# Substitutions in a minibinder against a flavodoxin-like protein

The target was a flavodoxin-like domain-containing protein from Chloroflexota: MRVLMVYASWFGHNREVARIIADRLSPYASHVICAPVTSVTASDTIGCDMLVLGSFTHAHHASWRMRHLVATIPERRLKRMAIAVFGTQTVDERPSGIDDLVNALAERGARLVVPPLRVILPAPDFVPWSKITSAERAKIDAFVQALVHQLETELIGR

The starting design was an 85-residue minibinder: QPGEPSAAERLRDLVLNAPTTPDARAGFEEFLDDPGASIEEQFEYFARQLAAYRERQGLPPLSREEFRELFRAWREAIAEVLARR

In silico complex, binder last:
């Protein structure tokens, strides 16, 4: 099972979330790639079984580079992959960058296999002193377990 | 008070001296040049997020003009980070 993790980040918070997830998925996958959105094109999704996208929220939207990546992946490939979304935000409010990505993916027919992970930061994502709390780390752990379950039940059954 | 940095100067210095990740440059570019949001929409979001943070920390509220000064300082600091190689 091949997993591609793509993140957009300012001061490293989404990168940290992406790295935690990728490291914890690694024992359950044959190959896990974790990369910033600036280093990924649609062709990098060829042959992936799972695509995990993580973005900051800016003015209620996801990274526009992340939205561009989603727009360029062929719909046939989006429909075939197991897709999951995570993101960081300061206030647990909607709409957020997570909702923006979910809507863009759903419009393209994507299969979102688990509830999105919303990481609430104690200070805004756009300042350097924010950090991921232990309560939010527990949410990351639960998200990883849900991904592992989906991989075991959906991909193995083919 | 003479010689004390303003809140905006402190924010600027914190941003300029923060460690940045290899991927941060692209995220900073998106903040400064977001095709999906006007500068005023970006300011309103910035101020709202900082106001919520300050309230959680028990800090006194800031005026709209004080938030605008912080926003300008933040944008200037980010632009300076992007100018570095």
């Amino acid at each position: 099972m091949r997993v591609l993790m793509v993140y957009a980040s300012w001061f490293g918070h989404n990168r940290e979330v992406a790295r935690i997830i990728a490291d914890r998925l690694s024992p359950y996958a044959s190959h896990v790639i974790c990369a910033p959105v600036t280093s990924v094109t649609a062709s990098d999704t060829i042959g992936c079984d799972m695509l995990v996208l993580g973005s900051f929220t800016h003015a209620h939207h996801a990274s526009w580079r992340m939205r561009h990546l989603v727009a360029t992946i062929p719909e046939r490939r989006l429909k075939r992959m197991a897709i999951a979304v995570f993101g960081t935000q300061t206030v647990d409010e909607r709409p957020s960058g997570i909702d923006d990505l979910v809507n863009a993916l759903a419009e393209r027919g994507a299969r979102l296999v688990v509830p999105p992970l919303r990481v609430i930061l104690p200070a805004p994502d756009f300042v350097p002193w924010s950090k991921i709390t232990s309560a939010e780390r527990a949410k990351i752990d639960a998200f990883v377990q849900a991904l592992v379950h989906q991989l075991e039940t959906e991909l193995i059954g083919r | 008070q003479p010689g004390e940095p303003s809140a905006a100067e402190r924010l600027r210095d914190l941003v300029l001296n923060a460690p940045t990740t290899p991927d941060a440059r692209a995220g900073f570019e998106e903040f400064l040049d977001d095709p999906g949001a006007s500068i005023e929409e970006q300011f309103e979001y910035f101020a709202r997020q900082l106001a919520a943070y300050r309230e959680r920390q028990g800090l006194p509220p800031l005026s709209r003009e004080e938030f605008r000064e912080l926003f300008r300082a933040w944008r200037e600091a980010i632009a300076e980070v992007l100018a570095r190689r």

The site consisted mostly of target loops bearing aromatic residues, including Trp10, Phe11, Phe56, His58, Phe126 and Trp129, with Trp64 and Arg65 on an adjoining helix. The binder faced it mainly with its second and third helices. All structures and effects described here came from computation, not from experiment.

## E30Y/P35F/G36L

The first mutant, E30Y/P35F/G36L, was predicted to bind far more weakly than the starting design. The binder's Glu30 had formed a salt bridge with target Arg65 and hydrogen bonds to Ser63 and the nearby backbone, while binder Pro35 had rested against target Trp64. The mutant could not be placed reliably, so its contacts were unknown.

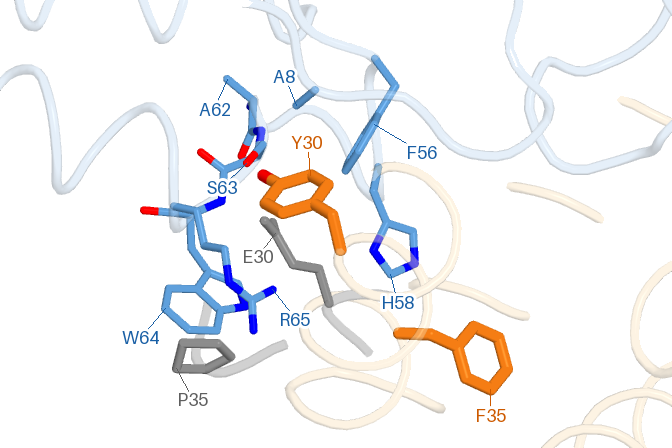
E30Y and P35F laid onto the earlier pose near target Ser63, Trp64 and Arg65, with old side chains gray, new ones orange and target residues blue. The close-ups each come from a single predicted structure, whose polar contacts are dashed; some don't hold up in repeat predictions, and the text doesn't count them.

## F28L/D34F/F46Y

F28L/D34F/F46Y left predicted binding about the same. In the binder's loop, Phe34 gave up the aspartate's hydrogen bond to target His58 but lay against His58, His61 and Trp64. The binder's Tyr46 supplied a new hydrogen bond to His58, while its Leu28 lost touch with target Trp10. Gains and losses may have cancelled, and the starting design was kept.

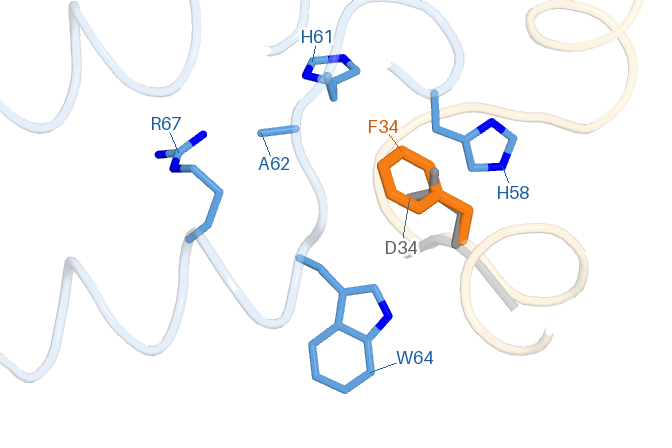
D34F beside target His58, His61 and Trp64.

## I78K

On its own, I78K made predicted binding much weaker. Ile78, in the binder's fourth helix, had only grazed target Phe11, and the lysine only grazed Phe126. These contacts did not explain the large effect. A charge in place of a hydrophobic side chain may have disturbed the binder's own packing.

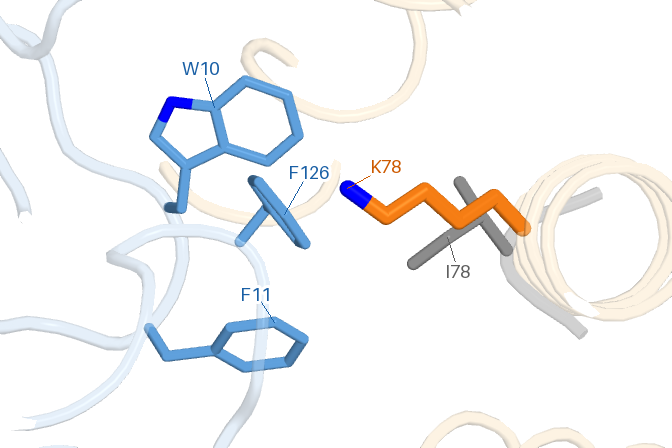
I78K with target Trp10, Phe11 and Phe126.

## E30F

The E30F mutant was predicted to bind much more weakly. The new ring, on the binder's second helix, lay against target Phe56, His58 and Trp64, but it could replace neither the hydrogen bonds nor the salt bridge to Arg65. Binder Ala26 also lost its backbone hydrogen bond to that arginine. This single substitution suggested that the carboxylate mattered more here than aromatic packing.

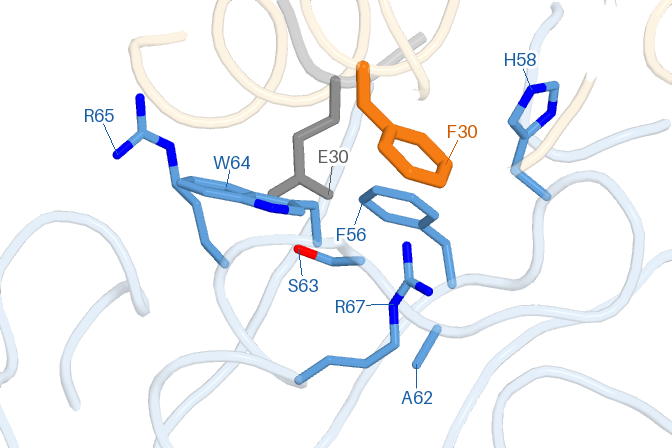
E30F among target Phe56, His58, Trp64 and Arg65.

## T21Q/E30H/F46L

With T21Q/E30H/F46L, predicted binding was again far weaker. The binder's His30 kept a hydrogen bond to the backbone of target Trp64 but lost the salt bridge, so polarity alone seemed a poor replacement for negative charge. Binder Gln21 scarcely reached target Arg15, and Leu46 still met the target's Phe126; either substitution could have contributed.

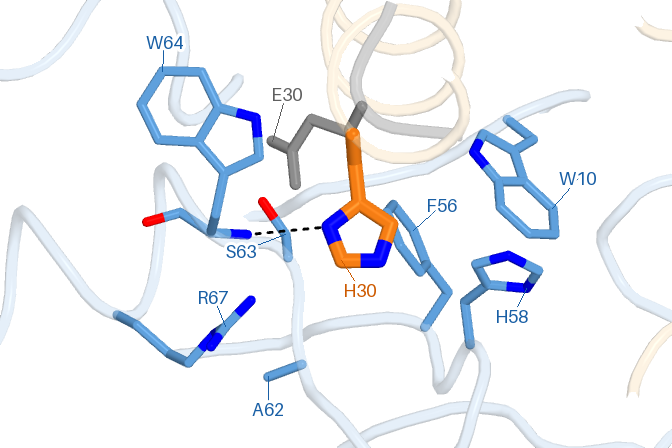
E30H near target Phe56, His58, Ser63 and Trp64.

## P19A/Y45W/R56D

P19A/Y45W/R56D was predicted to have little effect on binding. Trp45, on the binder's third helix, kept the tyrosine's contacts with the target loop from Thr57 to His60, reached Trp10 and Phe126, and hydrogen-bonded to Glu93. That may have offset the loss of binder Arg56's hydrogen bonds to the backbone of target Thr90 and Pro122. Binder position 19 remained peripheral, and nothing was carried forward.

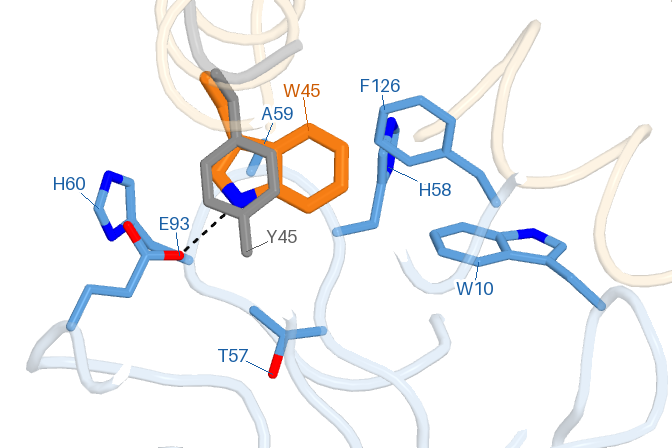
Y45W with target Trp10, His58, Glu93 and Phe126.

## F31S/P35I/F46A

F31S/P35I/F46A was predicted to impair binding severely. The binder's Phe31 had leaned on target Trp10 and His58, its Pro35 on Trp64, and its Phe46 on Phe126. No dependable pose emerged. Removing both rings plausibly hollowed out the interface, although the loop substitution could also have been responsible.

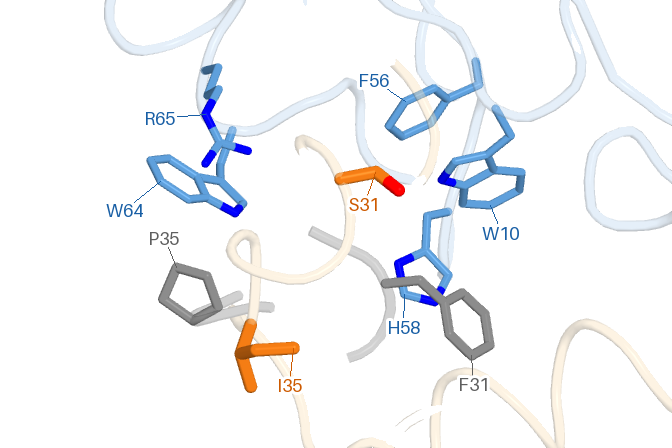
F31S and P35I laid onto the earlier pose near target Trp10, His58 and Trp64.

## A24S/G36Q/L50I

For A24S/G36Q/L50I, predicted binding was stronger. The binder's Gly36 had hardly met the target, whereas Gln36 lay against target His61 and Trp64 and hydrogen-bonded to His61, Arg67 and the Ala62 backbone. Binder Ser24 added a hydrogen bond to the backbone of target Trp10, and Ile50 kept the target's Phe126 but lost Pro124. The new polar contacts offered a likely explanation, though no substitution was tested alone. This mutant became the best design so far.

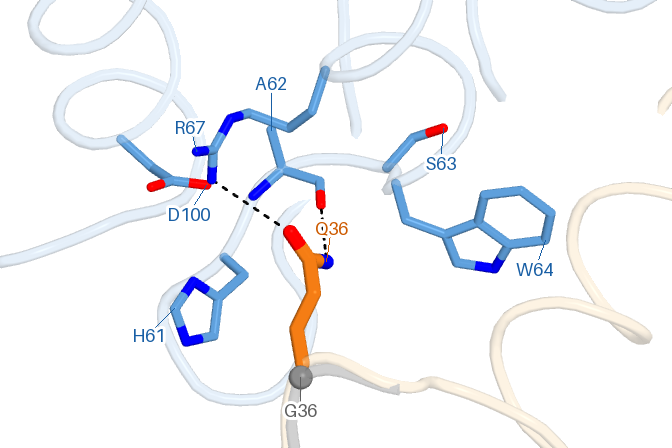
G36Q beside target His61, Ala62, Trp64 and Arg67.

## E30Y/D34Q/R56L

Compared with that design, E30Y/D34Q/R56L was predicted to bind far more weakly. The binder's Tyr30 retained only packing against target Trp64, its Gln34 lost the hydrogen bond to His58, and its Leu56 could not donate hydrogen bonds to the target backbone. Polar contacts thus disappeared from widely separated parts of the interface.

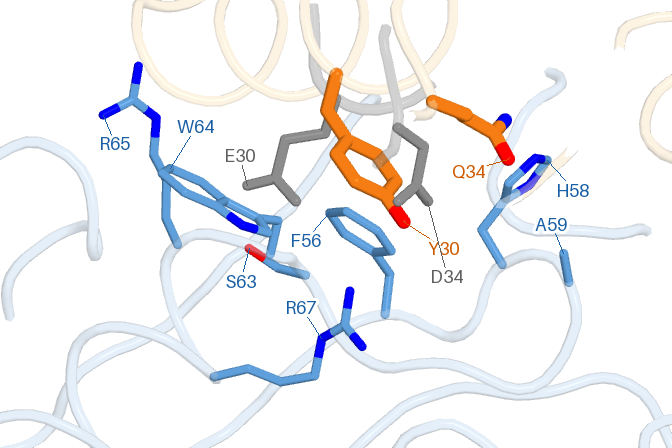
E30Y and D34Q near target His58, Trp64 and Arg65.

## S24H/E30L/F46M

Predicted binding was also much weaker with S24H/E30L/F46M. The binder's Leu30 touched target Phe56 and Trp64 but had no polar group to offer Ser63 or Arg65. Binder His24 exchanged the serine's hydrogen bond for packing on target Phe11, while Met46 stayed against the target's Phe126. The result fitted E30F, though the other substitutions may have added to it.

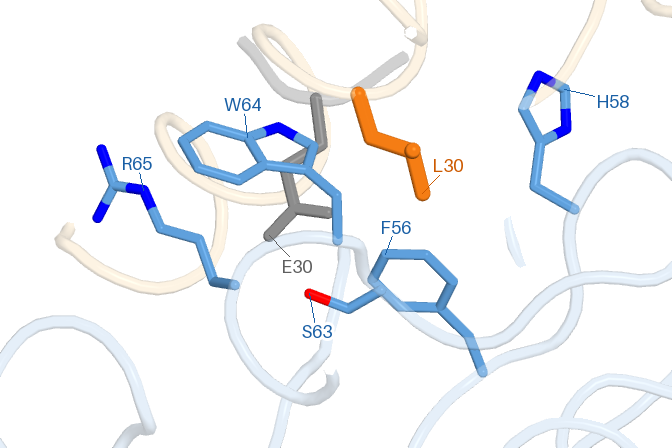
E30L among target Phe56, Ser63, Trp64 and Arg65.

## E30N/F31Q/Y45K

E30N/F31Q/Y45K was predicted to weaken binding greatly. Like histidine before it, the binder's neutral Asn30 bonded to the backbone of target Trp64 without engaging Arg65. Binder Gln31 gained a hydrogen bond to target His58 but lost Phe126, and Lys45 touched only the target's Ala59. A charge and two aromatic rings had gone together, so their effects could not be separated.

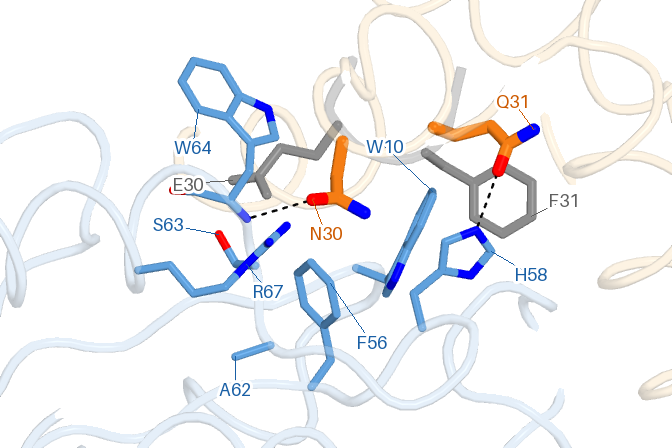
E30N and F31Q with target Trp10, Phe56, His58 and Trp64.

## W74H

The single substitution W74H was predicted to improve binding. On the binder's fourth helix, histidine kept the contact with target Phe126 and hydrogen-bonded to its backbone, a bond that tryptophan had made in the starting design but not in the best design so far. Binder Ile78 also settled against target Phe11. The smaller ring may have fitted this edge more comfortably, and it was carried forward.

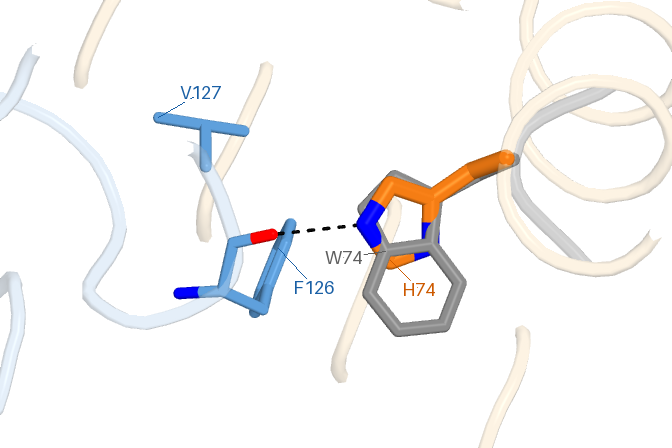
W74H beside target Phe126 and Val127.

## E30Y/D34S/E41L

Introducing E30Y/D34S/E41L made predicted binding far weaker. None of the new binder residues held a consistent contact with the target. Glu41 had been marginal, but the network around Glu30 and the hydrogen bond from Asp34 to target His58 both vanished. Binder Glu29 lost its salt bridge to target Arg65 too.

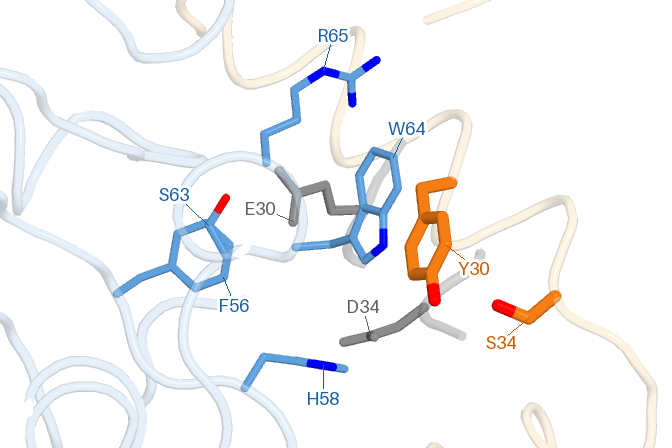
E30Y and D34S near target His58, Ser63, Trp64 and Arg65.

## Y45F/R48E/R56Q

The Y45F/R48E/R56Q mutant was predicted to bind about as tightly as the best design so far, and was not adopted. The binder's Phe45 lost a hydrogen bond to the backbone of target Thr57 but spread onto Glu93 and Phe126. Reversing the charge at binder position 48 removed a salt bridge to target Glu93, while Gln56 still bonded to the target's Pro122 backbone. Neither arginine appeared essential.

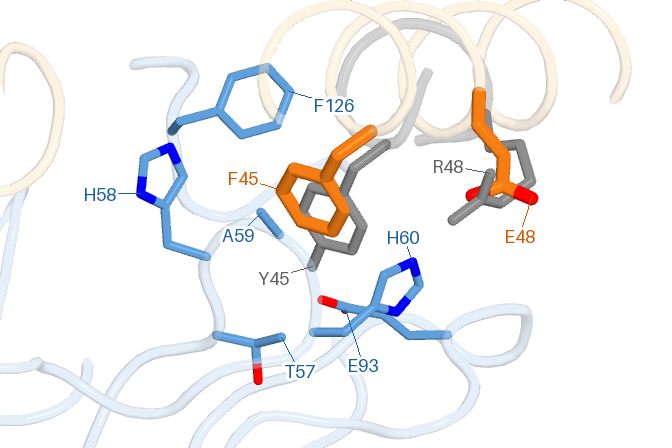
Y45F and R48E near target Thr57, His60, Glu93 and Phe126.

## D23Q/E30Y/P35I

D23Q/E30Y/P35I was predicted to impair binding substantially. The binder's Tyr30 lay against target Thr38, Phe56 and Arg65 without any of the glutamate's polar bonds. Binder Ile35 failed to hold the proline's place on target Trp64, and Gln23 met the target's Arg15 instead of Tyr7 and Pro36. Touching Arg65 apparently could not stand in for pairing with its charge.

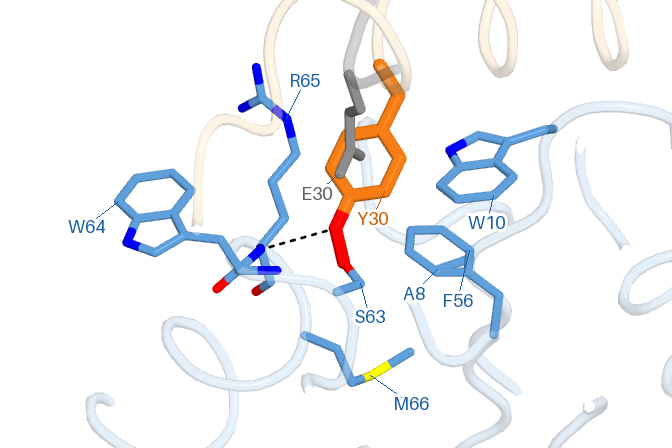
E30Y near target Phe56, Trp64 and Arg65, with the old binder laid onto the new pose.

## P35F/Q36E/Y53F

With P35F/Q36E/Y53F, predicted binding was weaker. The binder's Glu36 formed a salt bridge with target Arg67 but gave up the glutamine's contacts with His61, Ala62 and Trp64, and Phe35 lost Trp64 as well. Binder Phe53, lacking a hydroxyl, no longer hydrogen-bonded to target Trp129. The new charge pair seemed insufficient to repay these losses.

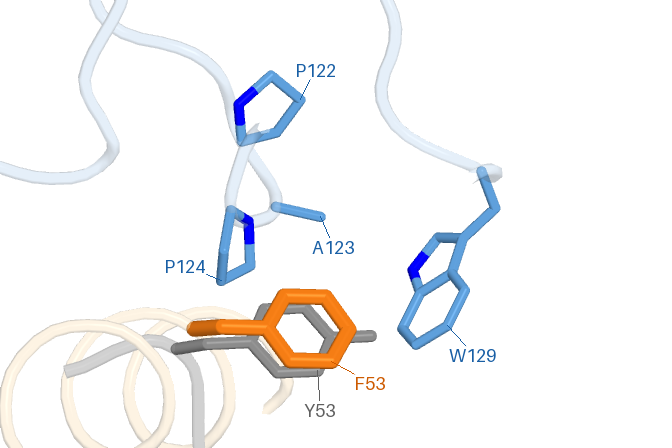
Y53F with target Pro122, Ala123, Pro124 and Trp129.

## L14A/F28A/Q49E

The L14A/F28A/Q49E mutant was predicted to bind more tightly and became the best design so far. The binder's Ala14 touched target Pro128 as well as Trp129, while its Ala28 kept Trp10 but lost Phe11. Binder Glu49 retained a hydrogen bond to target Thr90, yet sat near the like charge of Glu93. These contacts did not readily explain the gain. Smaller side chains may have let the binder seat differently, since its Phe31 now reached target Phe56 and Asp125.

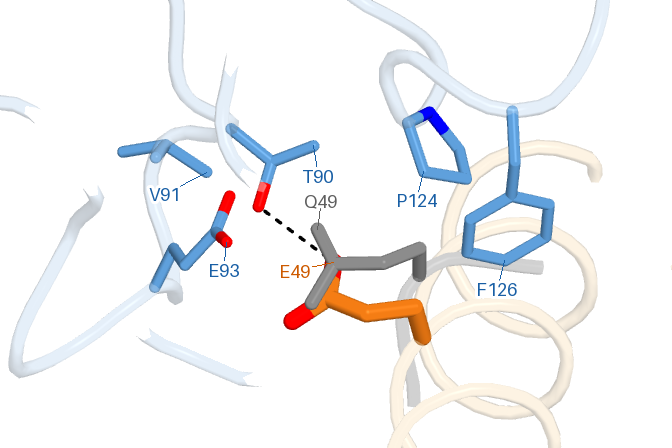
Q49E among target Thr90, Glu93, Pro124 and Phe126.

## A28L/P35M/Y53E

A28L/P35M/Y53E was predicted to bind more weakly than that design. The binder's Leu28 regained target Phe11, but its Met35 lost Trp64. Binder Glu53 hydrogen-bonded to target Trp129 without the tyrosine ring's packing on Trp129 and Pro122. The binder's Phe31 also lost its recently gained contacts. Reduced packing was a plausible cause, though no single substitution could be blamed.

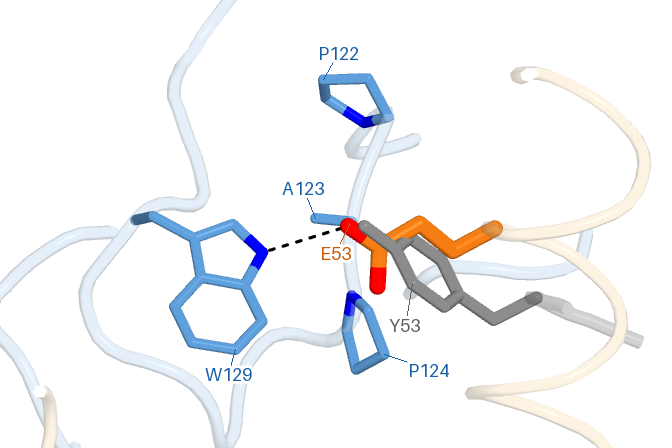
Y53E beside target Pro122, Pro124 and Trp129.

## What this target wants from a binder

The best design overall carried L14A/A24S/F28A/G36Q/Q49E/L50I/W74H, and its predicted binding was far stronger than at the start, with a confidently modelled interface.

Its sequence was: QPGEPSAAERLRDAVLNAPTTPDSRAGAEEFLDDPQASIEEQFEYFAREIAAYRERQGLPPLSREEFRELFRAHREAIAEVLARR

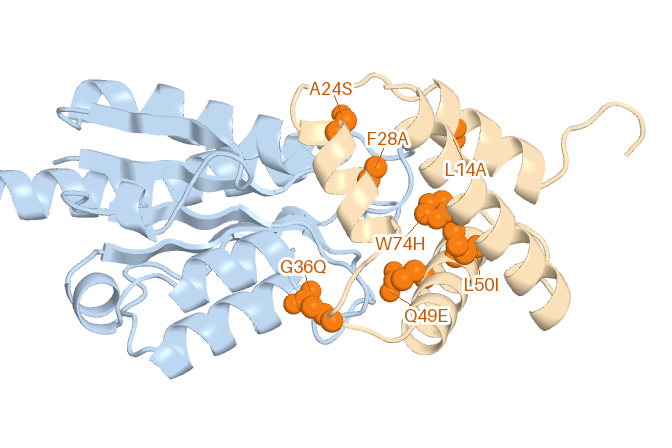
The final complex, with the target pale blue, the binder pale orange and side chains that differ from the start as orange spheres.

The predictions most clearly favored glutamate at binder position 30, paired with target Arg65 and hydrogen-bonded to Ser63 and the Trp64 backbone. Every mutant that replaced it, whether with an aromatic, aliphatic or neutral polar residue, fared far worse.

They also favored aromatic binder residues at positions 31, 45 and 46, around target Trp10, His58 and Phe126, along with Tyr53 against Trp129 and Pro35 against Trp64. That evidence came from combined substitutions and was less certain. Position 45 accepted other aromatics, position 46 accepted tyrosine, and positions 34, 48 and 56 showed some latitude.

At the binder's edges, the predictions favored Ser24, Gln36 and His74, each hydrogen-bonding to target backbone, with only His74 shown to help on its own. Ala14, Ala28, Glu49 and Ile50 arrived in successful combinations without individual credit. The clearest things to avoid were removing the carboxylate at position 30 and putting lysine in place of Ile78; stripping the central rings or replacing Pro35 also accompanied weaker predicted binding.